Mutations in a minibinder against epoxyqueuosine reductase QueH

The target is the bacterial epoxyqueuosine reductase QueH.

Target sequence: MKINYDLKMEEILKEVTQSEKKKRLLIHSCCGPCSSSVLEYLKDYFKIDIYYYNPNITFDYEYYARKQEQKDMLKKLNYDMNVIEGIYNPKEDFFEKIKGLENEKEGGKRCYSCYDIRIRETAKKAKEEGYDFFSTVLSISPMKNVNYINEIGEKYSKEYDIPFLFADFKKKNRYLRSVQISKELNMYRQEYCGCVFSKVEKEQRDREKAEKEKQEGKIKND

Starting binder sequence: MSQPEVLEILFQQLAEKVGDKDRAWQLLRPHLDAYLKAKDEGKEEEAYRAYQAVVRRHRELMAQ

Folding the sequences together gives this model.
Amino acid sequence: MKINYDLKMEEILKEVTQSEKKKRLLIHSCCGPCSSSVLEYLKDYFKIDIYYYNPNITFDYEYYARKQEQKDMLKKLNYDMNVIEGIYNPKEDFFEKIKGLENEKEGGKRCYSCYDIRIRETAKKAKEEGYDFFSTVLSISPMKNVNYINEIGEKYSKEYDIPFLFADFKKKNRYLRSVQISKELNMYRQEYCGCVFSKVEKEQRDREKAEKEKQEGKIKND
Amino acid sequence: MSQPEVLEILFQQLAEKVGDKDRAWQLLRPHLDAYLKAKDEGKEEEAYRAYQAVVRRHRELMAQ
Repeated sequence: MKINYDLKMEEILKEVTQSEKKKRLLIHSCCGPCSSSVLEYLKDYFKIDIYYYNPNITFDYEYYARKQEQKDMLKKLNYDMNVIEGIYNPKEDFFEKIKGLENEKEGGKRCYSCYDIRIRETAKKAKEEGYDFFSTVLSISPMKNVNYINEIGEKYSKEYDIPFLFADFKKKNRYLRSVQISKELNMYRQEYCGCVFSKVEKEQRDREKAEKEKQEGKIKND
Repeated sequence: MSQPEVLEILFQQLAEKVGDKDRAWQLLRPHLDAYLKAKDEGKEEEAYRAYQAVVRRHRELMAQ
């Protein structure tokens, strides 16, 4: 049977609203614009801080660009949320962890390892700092495996004894809403995950799209 | 050497000079933002012009 993680989230949110004081959530984010609709939804249920821990973002200048974009989005939306930065060590926290998986497809075993370290470190940080819940915005992405993300979240919830907010943020057009928010804020959108392997796959998709459009133009003119 | 590899070297050099990677990014921001947006949208000519602007700005900053 397939687990409906959006429904599991809604069950948790129903319980959280019974509390007099908002529960504290530490949520991992890799993409400011993508997270926008998730934060818009969840801010009514939690006091939220963002954990920016993304060793997979291979180029330093892009890591810092995405970090600033996360902060800029919160400021433009006037959200009272802190961005807590994790350690940035691509060599040890990404390349070492995915050694031998370089040729795996995006969303497969390589990405599982990448989700694992990011969600693990979010659980650790949330427990250390006394948060009530931890989660991640990763399931908003069409390219990411929602089952892997939630299985990993449940694993580290048990290991660190802190509740994970299950989610499938693809549901209810939340990705489309994030696109709308990005346009309203005049912010660019990251169209790949941030690692060198995802970048190569995106470049391949872009080449294939350009060739297809060229062929469609030839048919149209003929 | 690819544009991403060149930009990484330039960023690291500036970051070392100013002692702060966040500050280095802010100093290159208009041009780096333009480059990243153009690359993500597949606009290669715009991306190249933005890349050249990053190179020029970096040269200016390193001379200060």

Nothing here is measured in a lab: the structures and the effect of each mutation are all computed predictions.

Step 1. In the binder's second helix, Asp22 rests against target Tyr64 and forms a salt bridge with target Lys67, while Tyr35 only grazes target Tyr61. In predicted binding, is D22N/Y35R an improvement or a regression over the parent sequence, meaning the best design so far? Result: A regression. The variant cannot be placed reliably on the target. It loses a negative charge and trades a ring for a positive charge, and either change could be responsible.

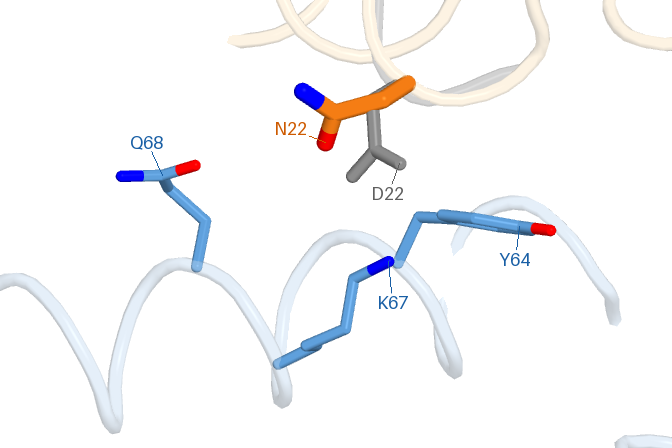
D22N laid onto the parent's pose near target Tyr64, Lys67 and Gln68, with the old side chain gray, the new one orange and target residues blue. Dashes in these pictures mark polar contacts in a single prediction; some don't hold up in repeat predictions, and the text doesn't count them.

Step 2. Binder Trp25, in helix 2, lies against target Tyr64, Ala65 and Gln68 and hydrogen-bonds to the backbone of target Tyr61. Does W25D bring about stronger predicted binding than that of the parent sequence? Result: No; it roughly matches the parent, which is retained. Asp25 makes no consistent contact, and the binder sits differently. The new arrangement may compensate for the missing ring, so the tie does not show that this position is unimportant.

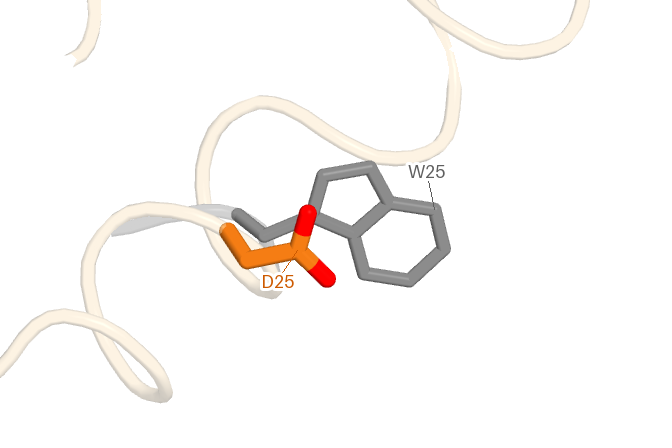
W25D, with the old binder laid onto the new pose and no target residue near enough to draw.

Step 3. Binder Glu8, in helix 1, touches target Phe59, Asp60 and Tyr61, hydrogen-bonding to the Asp60 backbone despite their like charges. Would you expect E8L to help this binder engage the target? Result: No, it is predicted to hinder engagement. No dependable binding mode emerges. Leucine removes the repulsion but cannot make the side-chain hydrogen bond, which may matter more.

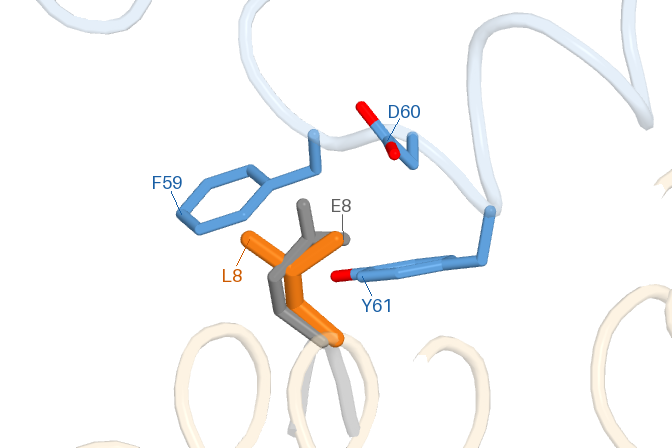
E8L laid onto the parent's pose beside target Phe59, Asp60 and Tyr61.

Step 4. Late in binder helix 2, Leu36 meets target Tyr188, and Asp40 meets target Gln190 and Glu191. Would dropping L36K/D40N from the panel mean missing a better binder? Result: No, drop it; predicted binding declines. The modelled complex is uncertain. Putting a charge where leucine lies against a ring is a plausible cost, although this step cannot separate the two mutations.

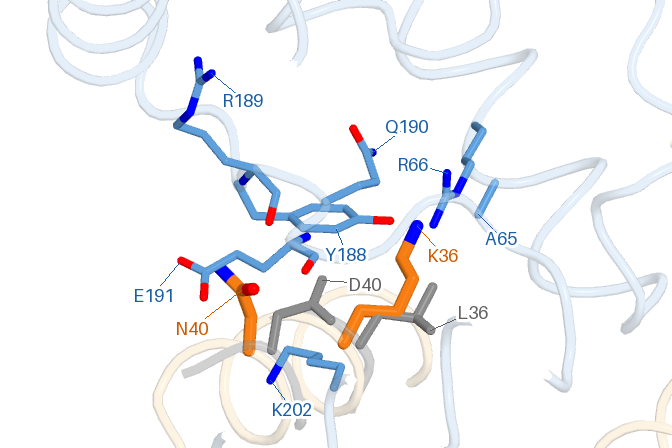
L36K/D40N laid onto the parent's pose, with target residues including Tyr188, Gln190 and Glu191.

Step 5. Binder Pro4, near the start of helix 1, nestles against target Phe59 and Lys199. Is it true that P4V would leave binding unaffected? Result: No, binding is predicted to drop. The variant's placement is too doubtful to read contacts from. Proline's compact ring may fit this spot, or shape the start of the helix, in a way that branched valine cannot.

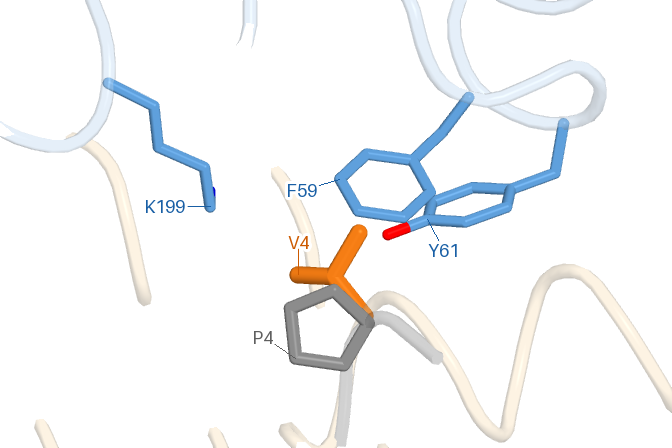
P4V laid onto the parent's pose near target Phe59, Tyr61 and Lys199.

Step 6. Binder Lys21, in helix 2, forms a salt bridge with target Asp60 and leans on target Tyr64. Would one anticipate K21T to bind less well than the parent sequence? Result: Yes, weaker binding is predicted. No clear docking position is found. Threonine is short and uncharged, so it probably gives up both the charge pairing and the reach to the ring.

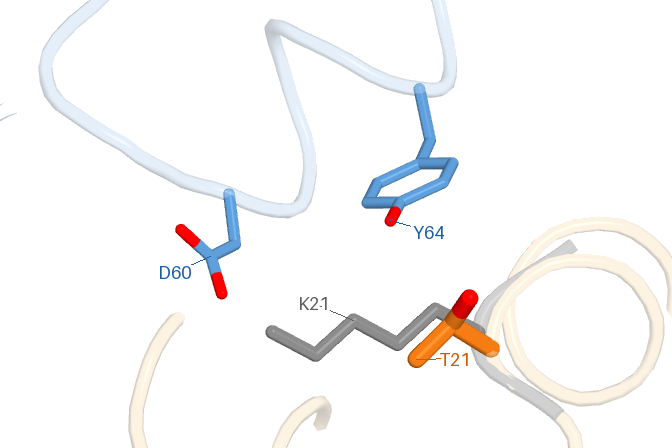
K21T laid onto the parent's pose beside target Asp60 and Tyr64.

Step 7. Binder Asp22 still contacts target Tyr64 and pairs with target Lys67. In predicted binding, is D22A an improvement or a regression? Result: Neither; it performs on par, and the starting design remains the parent. Ala22 keeps the Tyr64 contact without the salt bridge. Elsewhere, binder Pro4 gains a backbone hydrogen bond to target Tyr61, and binder Trp25 and Arg29 gain contacts with target Tyr61 and Gln68, respectively. The bridge appears dispensable, so its loss alone is unlikely to explain step 1.

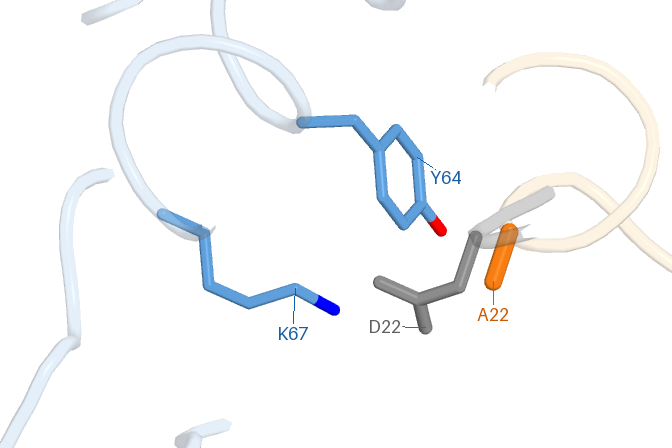
D22A with target Tyr64 and Lys67.

Step 8. Binder Trp25 covers target Tyr64, Ala65 and Gln68 and donates a hydrogen bond to the target's Tyr61 backbone. Does W25Y bring about stronger binding than that of the parent sequence? Result: Yes, far stronger binding is predicted, and this variant becomes the parent. Tyr25 covers the same residues without the hydrogen bond, and binder Leu36 now reaches target Tyr61. The smaller ring may let the binder settle more snugly against the target helix.

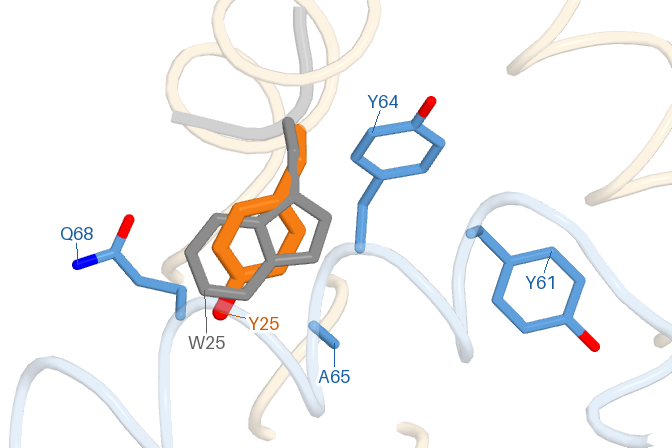
W25Y with target Tyr61, Tyr64, Ala65 and Gln68.

Step 9. Binder Glu5, in helix 1, only brushes target Phe59. Would you expect E5P to help this binder engage the target? Result: No, it is predicted to hinder engagement severely. Pro5 contacts target Phe59 and Tyr61, binder Glu8 gains a hydrogen bond to the Tyr61 backbone, and binder Lys21 presses on target Asp60, but binder Pro4 loses Phe59. A second consecutive proline may distort the helix start, though the contacts alone do not explain so large a drop.

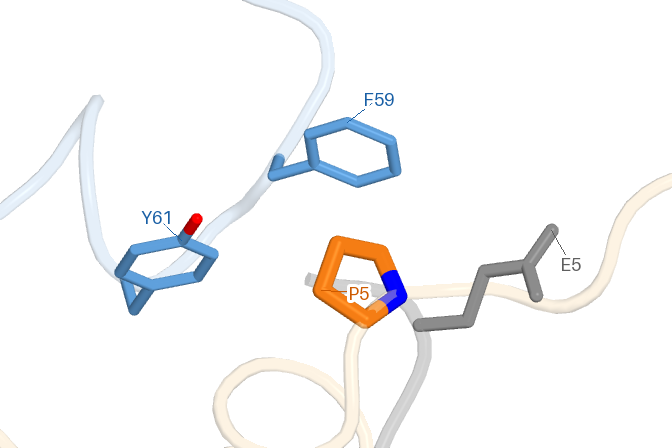
E5P with target Phe59 and Tyr61.

Step 10. In binder helix 2, Lys37 touches target Tyr188, while Asp40 touches target Gln190 and Glu191 and hydrogen-bonds to the latter's backbone. Would dropping K37R/D40A from the panel mean missing a better binder? Result: Yes, keep it; it is predicted to bind better, and both mutations carry forward. Arg37 hydrogen-bonds to the backbone of target Asn186, both new residues contact Tyr188, and binder Arg29 gains contact with target Gln68. Arginine's reach may help, as may removing an acid beside Glu191, but neither mutation can be credited alone.

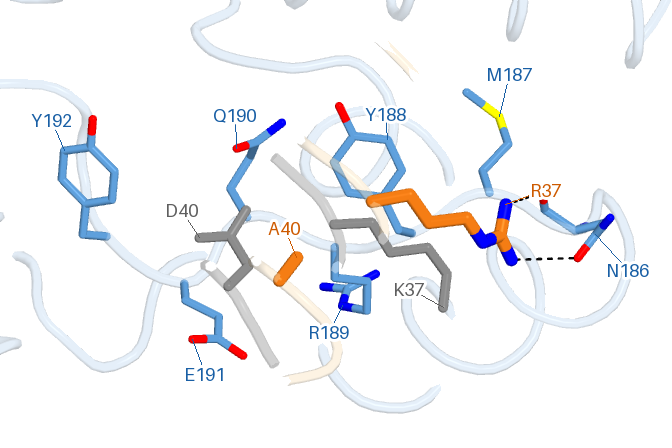
K37R/D40A with target residues including Asn186, Tyr188, Gln190 and Glu191.

Step 11. Binder Leu36 sits against target Tyr61 and Tyr188. Is it true that L36M would leave binding unaffected? Result: Yes, predicted binding is essentially unaffected, and leucine stays. Met36 keeps both tyrosines and adds target Glu62 and Ala65, while binder Gln12 loses a hydrogen bond to target Asp60. Either hydrophobic side chain seems to suit the site, and the gains and loss may cancel.

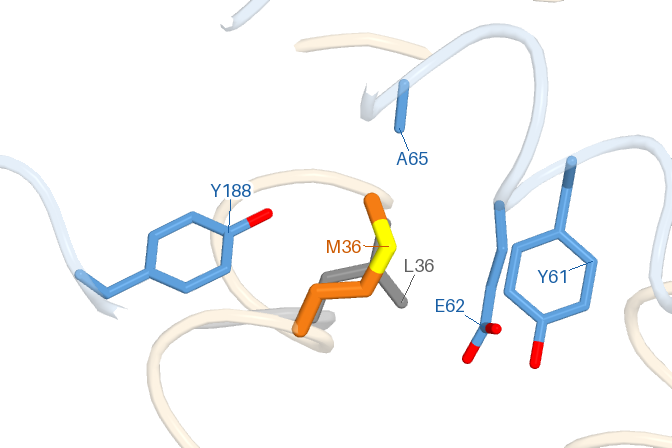
L36M with target Tyr61, Glu62, Ala65 and Tyr188.

Step 12. Binder Gln12, in helix 1, hydrogen-bonds to target Asp60. Binder Arg29, in helix 2, lies along target Gln68 and forms a salt bridge with target Asp72. Would one anticipate Q12D/R29V to bind less well than the parent sequence? Result: Yes, much weaker binding is predicted. No trustworthy complex emerges. Adding an acid near Asp60 and removing the partner of Asp72 could both hurt on this acidic surface, in unknown proportions.

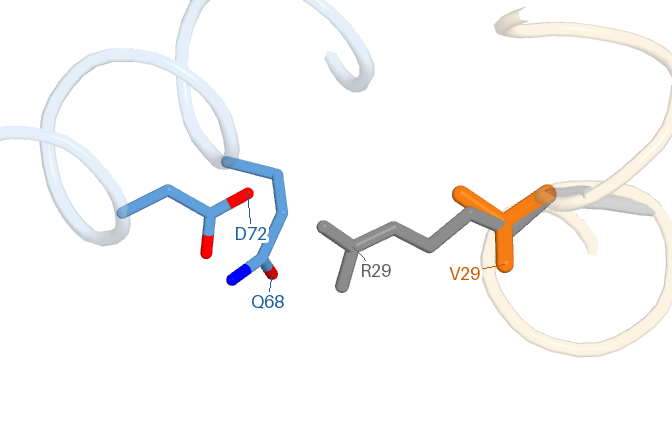
R29V laid onto the parent's pose beside target Gln68 and Asp72.

Step 13. Binder Phe11, in helix 1, fits against target Asp60, Tyr61 and Tyr64, while binder Arg37 holds the target loop at Asn186 and Tyr188. In predicted binding, is F11W/R37A an improvement or a regression? Result: A large regression. The binder's position becomes uncertain. Tryptophan may crowd its site, and alanine cannot make arginine's hydrogen bond, but their effects are not separated here.

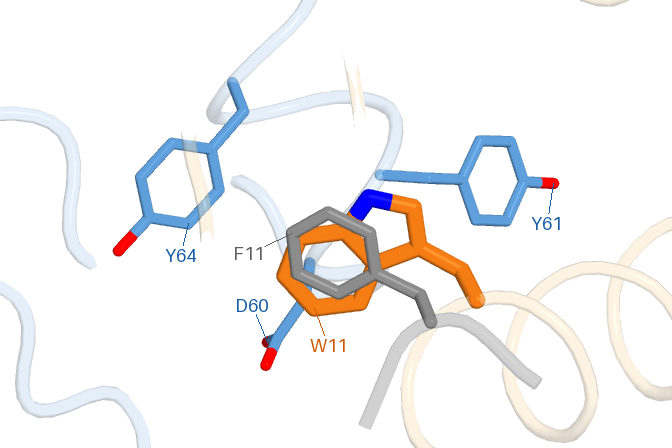
F11W with target Asp60, Tyr61 and Tyr64.

Step 14. Binder Arg29 contacts target Gln68 and pairs with target Asp72. Does R29Q bring about stronger binding than that of the parent sequence? Result: No, predicted binding weakens sharply. Gln29 scarcely reaches either residue, and binder Gln26 loses its hydrogen bond to Gln68. This single mutation suggests that polarity is not enough and that the position needs arginine's length and charge, consistent with step 12.

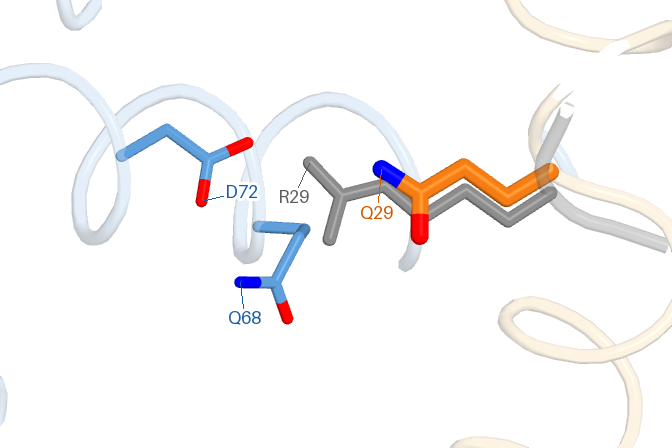
R29Q with target Gln68 and Asp72.

Step 15. Binder Arg37 rests on target Tyr188 and hydrogen-bonds to the backbone of target Asn186. Would you expect R37N to help this binder engage the target? Result: No, modelled engagement gets worse. Asn37 keeps the Tyr188 contact but loses the hydrogen bond, probably because it is too short. That supports a role for arginine's reach to this loop.

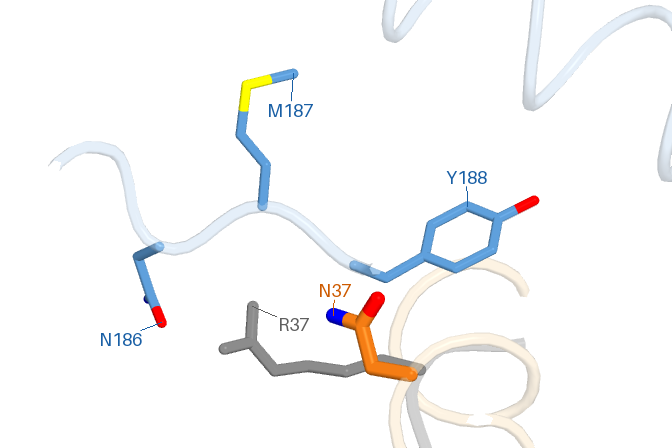
R37N with target Asn186, Met187 and Tyr188.

Step 16. Binder Leu7, in helix 1, lies against target Tyr61. Would leaving L7W out of the panel mean missing a better binder? Result: No, leave it out; predicted binding declines steeply. The variant has no well-defined position on the target. With several binder residues already gathered around Tyr61, there is probably too little room for tryptophan.

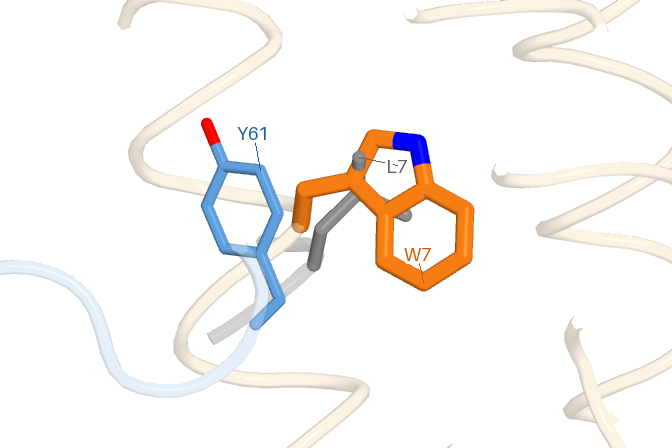
L7W with target Tyr61.

Step 17. Binder Asp33, in helix 2, makes only glancing contact with target Ala65 and Tyr188. Is it true that D33R would leave binding unaffected? Result: No, binding is predicted to rise, and D33R joins the parent sequence. Arg33 lies against target Tyr188 and Glu69, and both it and binder Arg29 form salt bridges with Glu69. Reversing the charge beside this acid appears to outweigh the nearby positive charge of target Lys76 and the lost contacts of binder Arg29 with target Gln68 and binder Ala40 with target Tyr188.

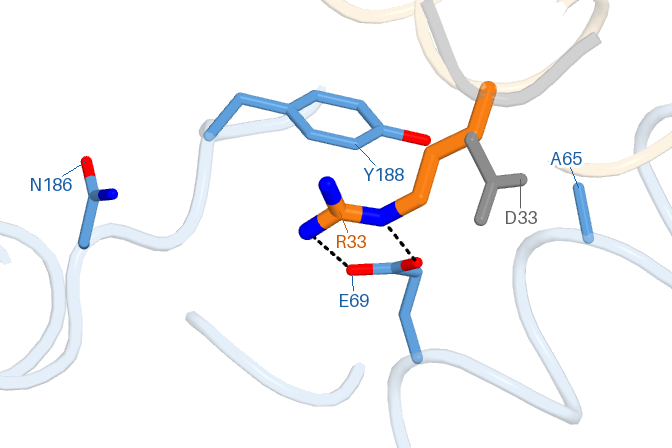
D33R with target Ala65, Glu69, Asn186 and Tyr188.

Step 18. In the current parent, binder Leu36 rests against target Tyr188. Would one anticipate L36K to bind less well than the parent sequence? Result: Yes, far weaker binding is predicted. Lys36 forms a salt bridge with target Glu62, hydrogen-bonds to target Gln190 and touches target Ala65 and Tyr188, while binder Arg29 and Ala40 regain the contacts lost in step 17. However, the lysine sits close to target Arg66. That repulsion, with the cost of partly burying a charge where leucine and methionine both fit, may outweigh the added contacts.

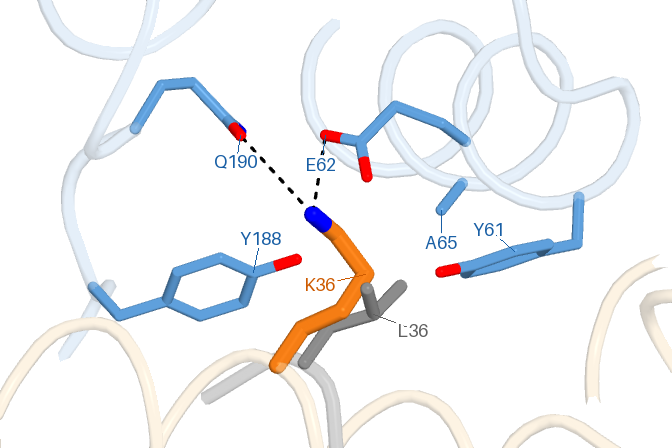
L36K with target Tyr61, Glu62, Ala65, Tyr188 and Gln190.

The highest-ranked design in the series carries W25Y/D33R/K37R/D40A. It is predicted to bind far better than the starting design, and its interface is modelled with confidence.

Final binder sequence: MSQPEVLEILFQQLAEKVGDKDRAYQLLRPHLRAYLRAKAEGKEEEAYRAYQAVVRRHRELMAQ

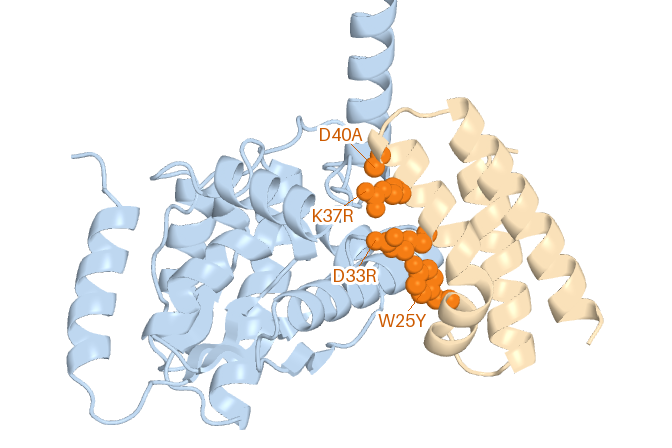
The whole final complex, with the target pale blue, the binder pale orange and the side chains that differ from the start as orange spheres.

The predictions favor a binder that fits closely around target Phe59, Asp60, Tyr61 and Tyr64. On the binder, that means proline at 4, a moderately sized hydrophobic residue such as leucine at 7, a hydrogen-bonding glutamate at 8 and a lysine at 21 to pair with target Asp60. Binder Phe11 also lies in this patch, though it is never changed alone. At binder position 25, tyrosine is strongly preferred to tryptophan or aspartate.

Farther along helix 2, the predictions favor long, positive side chains: binder Arg29 and Arg33 facing the acidic patch of target Glu69 and Asp72, and binder Arg37 reaching the target loop at Asn186 and Tyr188. Binder position 36 does best when hydrophobic, as leucine or methionine. Alanine is tolerated at 22 and, alongside Arg37, at 40.

The changes to avoid in the binder, by these predictions, are extra bulk at 7, proline at 5, shorter neutral residues at 21, 29 or 37, and lysine at 36. Added contacts alone do not ensure better predicted binding; each side chain's size and charge must also suit its surroundings.